Nanobody design against a RelE/StbE family toxin

The target was an addiction module toxin of the RelE/StbE family from the Microgenomates group, possibly a single domain of the full protein.

Target sequence: MSQSYQVEYLPLTEKFFKKHPANLCSQILEKVDLVARDPFAPNSNLTQLKDPISGFRLRIGDFRIIYVLDKENRRLVVVKIDHRSSVYKP

Starting nanobody (VHH), numbered sequentially along the chain: EVQLVESGGGLVQAGGSLRLSCAASGSISSIDIMGWYRQAPGKQRVVVASIDDDGDAGYSNSVKGRFTISRDNAKNTVYLQMNSLKPEDTAVYYCWLLNSDDRFYWGQGTQVTVSS

This is the structural model for those sequences.
């Protein structure tokens, strides 16, 4: 049984890709694709978010990617791409 | 925690309009992103629209130009104005949000049925 997931980017993430240099965007796309090939492999840059859904945070340099796994359809849905910031935690 | 309550679904003829709303309540600190997805019988769950805290919206290609998402941050409420409805839009519509604590929340869904 394949563990490869199809990557889907929510349209809102297009805003991020339009604002940032092509080399950064390519790095993000590539790293997300690697995660999607085996989403359950050990990864020190990956943190599982608290319930109620299968959400994850992936660190890439100064950026973080928030995604969810739609296990029923084997999709990795990128919800948000953001700068890391201590301000985001209460 | 956070509870989401959808409303506004129902039966409508093709070409008609519906407005969905979804109110978030509970332990809300701030809401990063709100959105809608839908699932028709026997079909995959698909994202319909999303809107961030700056009010920037995104839409799937199948609904662009017909649906408009908006949010009222004071009420923690997201809306989906659905115009020019087609039978293909028939589905259960779910709202969702990403809270600033990096937690996702989902509603119970509201049925939208578009008859020809």
């Amino acid at each position: 049984m394949s563990q490869s997931y199809q990557v889907e980017y929510l349209p809102l993430t297009e805003k991020f890709f339009k604002k940032h240099p092509a080399n950064l965007c390519s790095q993000i796309l590539e790293k997300v694709d690697l995660v999607a090939r085996d989403p359950f492999a050990p990864n020190s840059n990956l943190t599982q978010l608290k319930d109620p859904i299968s959400g994850f945070r992936l660190r890439i340099g100064d950026f973080r990617i928030i995604y969810v796994l739609d296990k029923e359809n084997r999709r990795l849905v990128v919800v948000k791409i953001d700068h890391r910031s201590s301000v985001y935690k209460p | 925690e956070v509870q989401l309550v959808e409303s506004g679904g129902g039966l409508v003829q093709a070409g008609g309009s519906l407005r969905l709303s979804c109110a978030a309540s509970g332990s809300i600190s701030s809401i990063d992103i709100m959105g809608w997805y839908r699932q028709a019988p026997g079909k995959q769950r698909v994202v319909v629209a999303s809107i961030d805290d700056d009010g920037d919206a995104g839409y799937s290609n199948s609904v662009k130009g017909r649906f408009t998402i908006s949010r009222d941050n004071a009420k923690n409420t997201v809306y989906l104005q659905m115009n020019s409805l087609k039978p293909e839009d028939t589905a259960v519509y779910y709202c969702w949000l990403l809270n600033s604590d990096d937690r996702f929340y989902w509603g119970q869904g509201t049925q939208v049925t578009v008859s020809s």

The site centred on target strands carrying hydrophobic Ile66, Val68 and Val79 and basic Arg57, Arg64 and Lys80. It also took in Leu10, a helix bearing Leu12 and Lys15, and the loop from Leu49 to Ile53. Plausible as they may seem, all structures and binding effects here were computed, not measured. Mutations were made in the nanobody, each trial building on the baseline, the best design up to that point.

Trial 1 made Asp32→Glu in CDR1, and predicted affinity did not depart from the baseline. Asp32 had rested against the target's Lys80 and formed a salt bridge with it. The longer glutamate kept the bridge and reached the target's Arg64 too, but came near its Asp82, so added attraction and repulsion may have cancelled. Asp32 was retained.

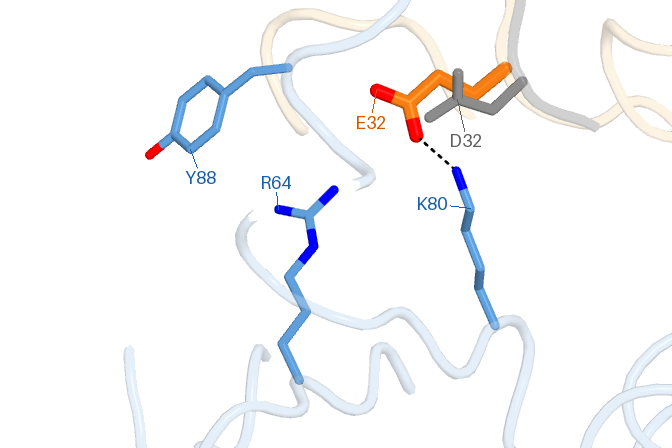
Asp32→Glu beside target Arg64, Lys80 and Tyr88, with the old side chain gray, the new one orange and target residues blue. In every panel, a dashed line is a polar contact in that particular model; the text follows the consensus of the predictions, so the two can differ.

Trial 2 made Arg103→Leu in CDR3, and neither the variant nor the baseline was the clearly better predicted binder. Arginine had leaned on the target's Lys50, whereas leucine found no lasting partner. Elsewhere, binder Tyr37 gained contact with target Ile53, Trp106 with Pro52, and Asp102 a salt bridge with Lys80, perhaps offsetting the loss. The mutation was not kept.

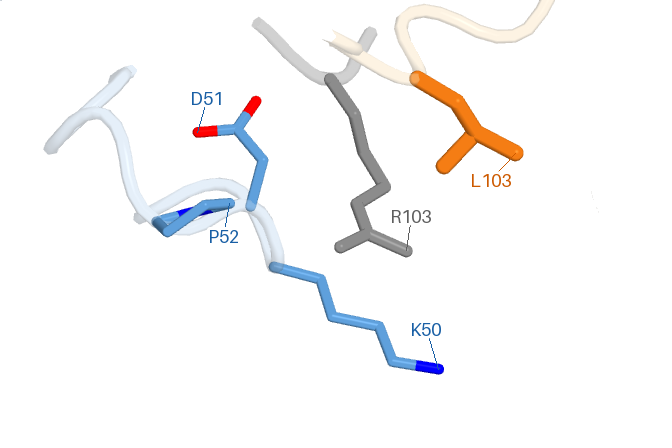
Arg103→Leu beside target Lys50, Asp51 and Pro52.

In trial 3, the binder bearing Ile51→Asp in CDR2 was predicted to underperform the baseline. Ile51 had only grazed the target's Leu12, and the variant could not be placed reliably on the target. This position usually faces a nanobody's core, so a buried charge may have unsettled CDR2. Isoleucine stayed.

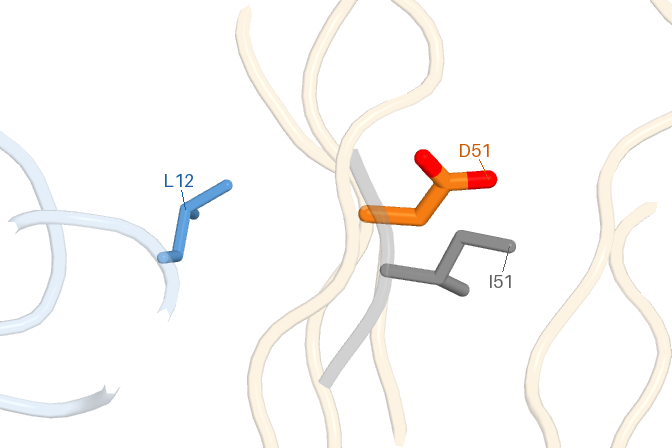
Ile51→Asp beside target Leu12.

In trial 4, carrying Asp102→Glu in CDR3, the binder formed a stronger predicted interaction than the baseline. Both acids lay against the target's Leu49 and formed salt bridges with its Arg57 and Arg64, while binder Leu98 lost its packing against Lys80. The extra methylene may have let the carboxylate meet the arginines more comfortably, although the contacts showed no gain. This variant became the baseline.

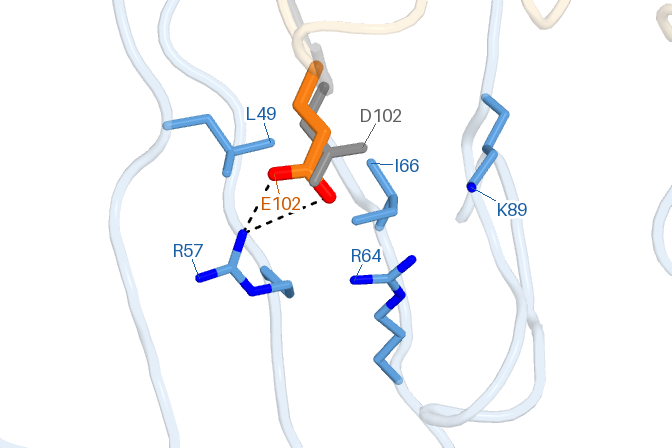
Asp102→Glu beside target Leu49, Arg57, Arg64 and Ile66.

Trial 5 made Tyr105→Arg in CDR3, and predicted binding went down. The tyrosine had packed against the target's Pro52, a favorable pairing of aromatic and proline rings. Arginine merely brushed Asp51 and Pro52, and neighboring binder Arg103 lost contact with target Lys50. A flexible, charged chain was probably a poor substitute for the flat ring, and Tyr105 was retained.

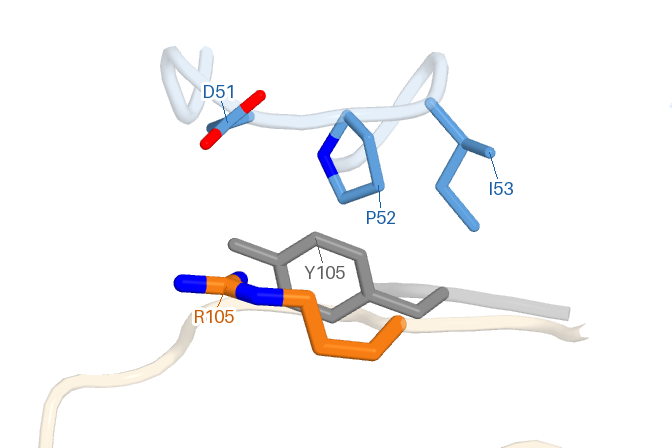
Tyr105→Arg beside target Asp51, Pro52 and Ile53.

In trial 6, Asp56→Ser + Gly58→Val in CDR2 was predicted to be strongly detrimental to binding. Asp56 had packed against the target's Lys15 and paired with its charge, while Gly58 lay just within reach of Pro11 and Leu12. No dependable complex emerged. Losing the salt bridge, crowding the helix with a branched side chain, or both could have been responsible. Neither mutation was kept.

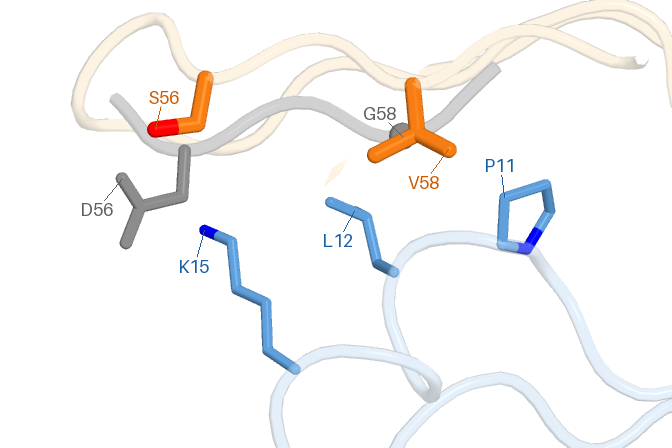
Asp56→Ser + Gly58→Val beside target Pro11, Leu12 and Lys15.

Trial 7 made Glu102→Tyr + Phe104→Trp in CDR3, and predicted affinity declined from the baseline. Tyr102 touched the target's Leu49 and Ile66 and hydrogen-bonded to Asp82, but gave up the salt bridges with Arg57 and Arg64. Phe104 had nestled among target Ile53, Gly55, Ile66, Val68 and Val79, of which the bulkier tryptophan kept only the valines. Binder Asp52 also lost its bridge to Lys15, Trp96 its contact with Val79, and Arg103 its contact with Lys50. Either mutation could have caused the decline, and both were dropped.

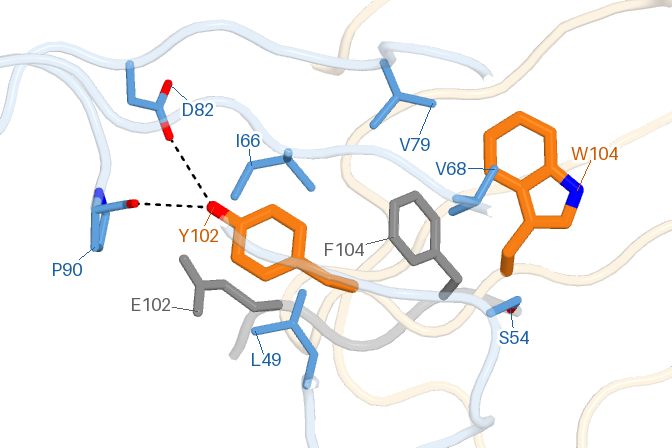
Glu102→Tyr + Phe104→Trp beside target Leu49, Ile66, Val68, Val79 and Asp82.

Trial 8 made Met34→Ala in CDR1 + Leu98→Phe in CDR3, and the variant was a better predicted binder than the baseline. Position 34 had no consistent target contact before or after. Leu98 had only skimmed the target's Ile66, Val79 and Lys80, whereas phenylalanine settled against Leu49 and Ile66. Binder Ile33 lost contact with Lys80, and Glu102 with Leu49. The ring plausibly filled a hydrophobic gap, but an indirect contribution from Ala34 could not be excluded. Both mutations entered the baseline.

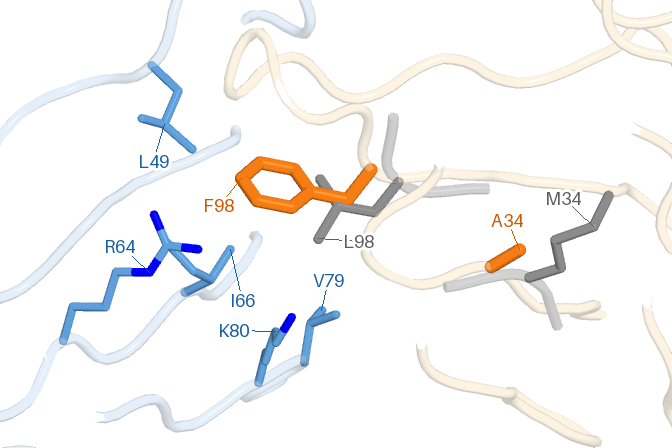
Met34→Ala + Leu98→Phe with target Leu49, Arg64, Ile66, Val79 and Lys80.

In trial 9, the binder bearing Ser50→Gly in CDR2 fell far short of the baseline in predicted binding. Serine had made only glancing contact with the target's Leu10 and Leu12, and the variant had no trustworthy binding pose. Such light contacts did not explain so large a drop, though glycine may have loosened the strand leading into the loop. Ser50 stayed.

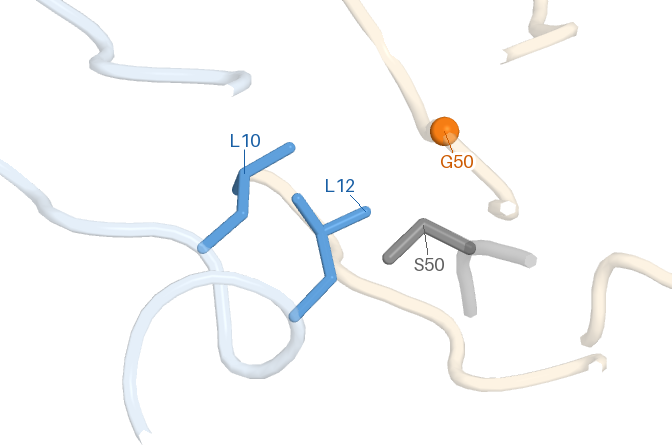
Ser50→Gly beside target Leu10 and Leu12.

In trial 10, carrying Asp32→Glu + Phe104→Trp, the binder formed a much weaker predicted interaction than the baseline. In that baseline, Asp32 bridged to the target's Arg64 and Lys80, and Phe104 sat among Leu49, Gly55, Ile66, Val68 and Val79. The variant could not be positioned with confidence. Given the contacts tryptophan had shed in trial 7, overfilling this pocket was the likelier cause. The pair was discarded.

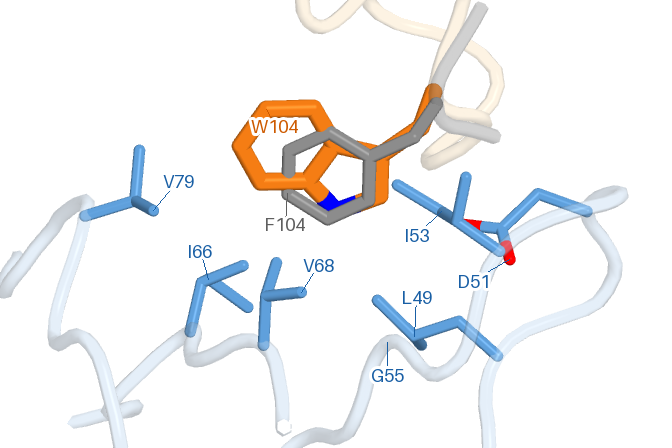
Phe104→Trp beside target Leu49, Gly55, Ile66, Val68 and Val79.

Trial 11 made Asp52→Tyr in CDR2 + Glu102→Val in CDR3, and predicted binding fell sharply. Asp52 had lain against the target's Leu12, and Glu102 had paired with Arg57 and Arg64. No reliable pose was obtained. Valine could not form those salt bridges, and tyrosine may have crowded the helix, but their effects were not separated. Both acids were retained.

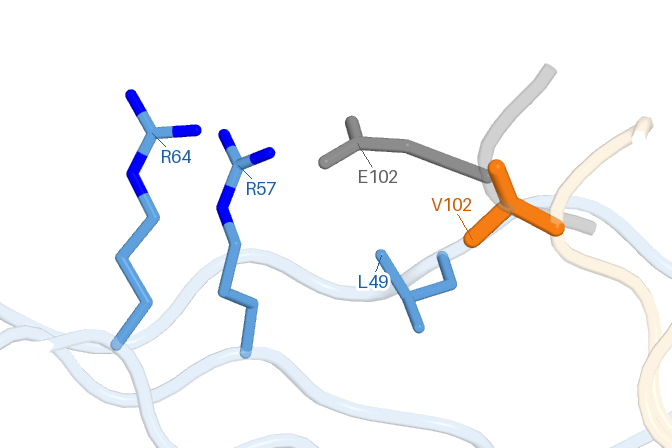
Glu102→Val beside target Leu49, Arg57 and Arg64.

In trial 12, Asp32→Glu on its own was predicted to be beneficial. Glutamate kept the salt bridge with the target's Arg64 and the packing against Lys80, lost the Lys80 salt bridge, and remained near Asp82. These contacts did not account for the gain. The mutation had been neutral in trial 1, so its value apparently depended on the changes since made at positions 34, 98 and 102. The result also pointed to Trp104 as the liability in trial 10, which had used the same baseline. Glu32 was carried forward.

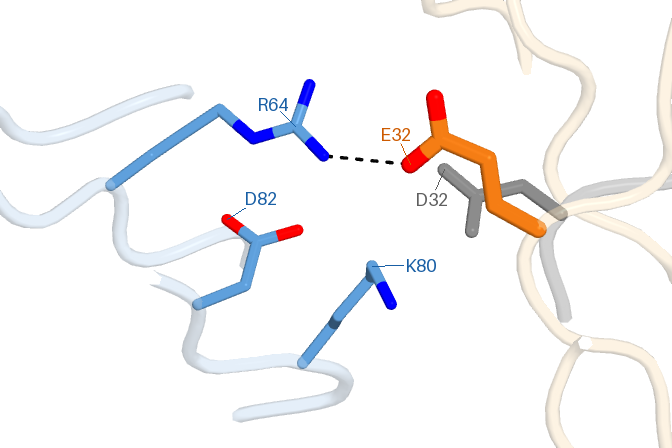
Asp32→Glu beside target Arg64, Lys80 and Asp82.

Trial 13 made Gly58→Ala in CDR2, and predicted affinity stayed close to the baseline. The added methyl turned faint contact with the target's Pro11 and Leu12 into proper packing. There was evidently room for a small side chain, but the extra surface may have been too little to matter. Gly58 was retained.

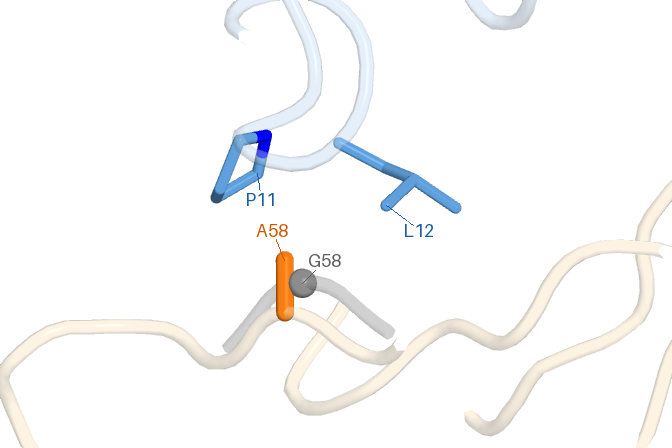
Gly58→Ala beside target Pro11 and Leu12.

Trial 14 made Glu32→Tyr + Phe104→Ile, and the baseline was by far the better predicted binder. Glu32 had paired with the target's Arg64, and Phe104 had spanned the pocket from Ile53 to Val79. The variant yielded no convincing complex. Tyrosine removed a charge facing basic residues, and the shorter, branched isoleucine may have underfilled the pocket, but neither could be blamed alone. Both were dropped.

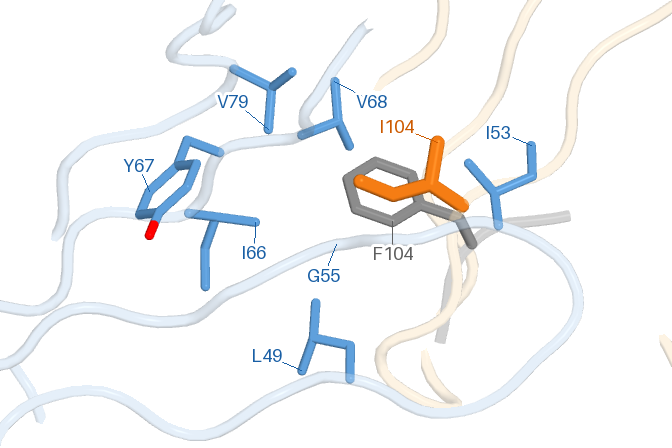
Phe104→Ile beside target Ile53, Gly55, Ile66, Val68 and Val79.

In trial 15, the binder bearing Ala57→Thr in CDR2 was predicted to perform like the baseline. Both residues only grazed the target's Leu12, suggesting a peripheral position where a modest increase in size mattered little. Alanine stayed.

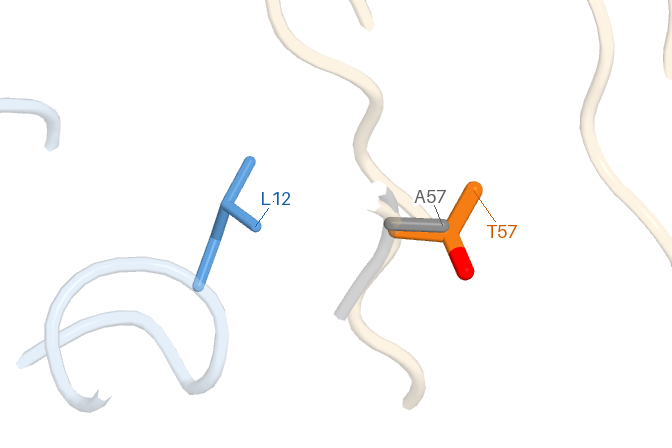
Ala57→Thr beside target Leu12.

In trial 16, carrying Ala57→Trp in CDR2 + Trp96→Arg in CDR3, the binder formed a far weaker predicted interaction than the baseline. Ala57 had been marginal to the interface, but Trp96 had covered the target's Leu10 and Val79. The variant's placement was too uncertain to interpret. Putting a positive charge against those hydrophobic residues was a likely cause, although the bulk at position 57 may have contributed. Neither mutation was kept.

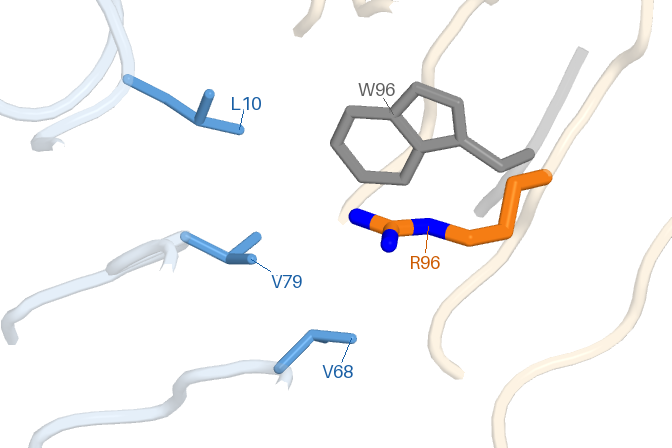
Trp96→Arg beside target Leu10, Val68 and Val79.

Trial 17 made Phe98→Asn in CDR3, and predicted binding dropped steeply. The ring had packed against the target's Leu49 and Ile66, and with asparagine no credible pose remained. A small polar amide probably could not cover this nonpolar surface, in keeping with the interpretation of trial 8. Phe98 was retained.

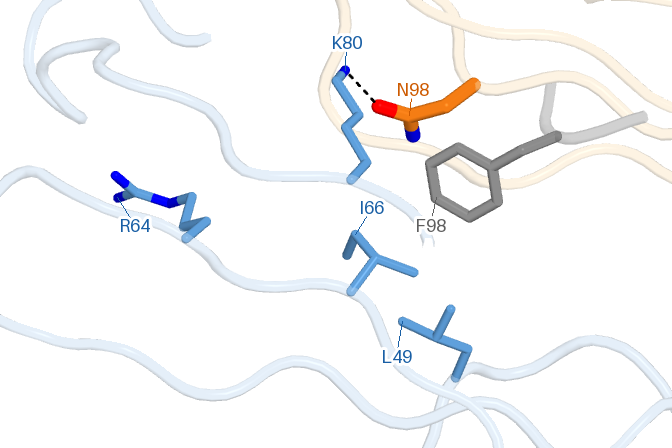
Phe98→Asn beside target Leu49, Arg64, Ile66 and Lys80.

The best design overall came from trial 12 and differed from the start by Asp32→Glu + Met34→Ala + Leu98→Phe + Asp102→Glu. It was predicted to bind far better than the starting nanobody, with moderate confidence in the modelled interface.

Final sequence: EVQLVESGGGLVQAGGSLRLSCAASGSISSIEIAGWYRQAPGKQRVVVASIDDDGDAGYSNSVKGRFTISRDNAKNTVYLQMNSLKPEDTAVYYCWLFNSDERFYWGQGTQVTVSS

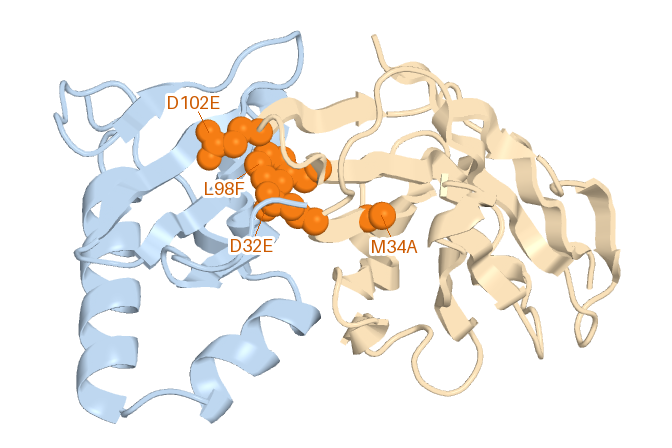
The final complex, with the target pale blue, the binder pale orange and the side chains that differ from the start as orange spheres.

The predictions favored an aromatic centre flanked by acids. At the centre, binder Phe104 filled the pocket around target Ile66, Val68 and Val79, Phe98 covered Leu49 and Ile66, and Trp96 covered Leu10 and Val79. Around it, binder Glu102 paired with target Arg57 and Arg64, Glu32 with Arg64, and Asp52, Asp54 and Asp56 with Lys15. Glutamate was preferred to aspartate at 102, and at 32 only in the later background. Binder Ile33, Val47 and Trp106 added hydrophobic contact, and Arg45 a backbone hydrogen bond to target Arg75, though none of these was varied. Positions 57, 58 and 103 tolerated threonine, alanine and leucine respectively, without gain.

The predictions argued against a small polar residue at binder position 98, arginine at 105, aspartate at 51, glycine at 50 and tryptophan at 104. On the less direct evidence of paired mutations, they also favored avoiding isoleucine at 104, a charge at 96, and the loss of acids facing the target's arginines and Lys15.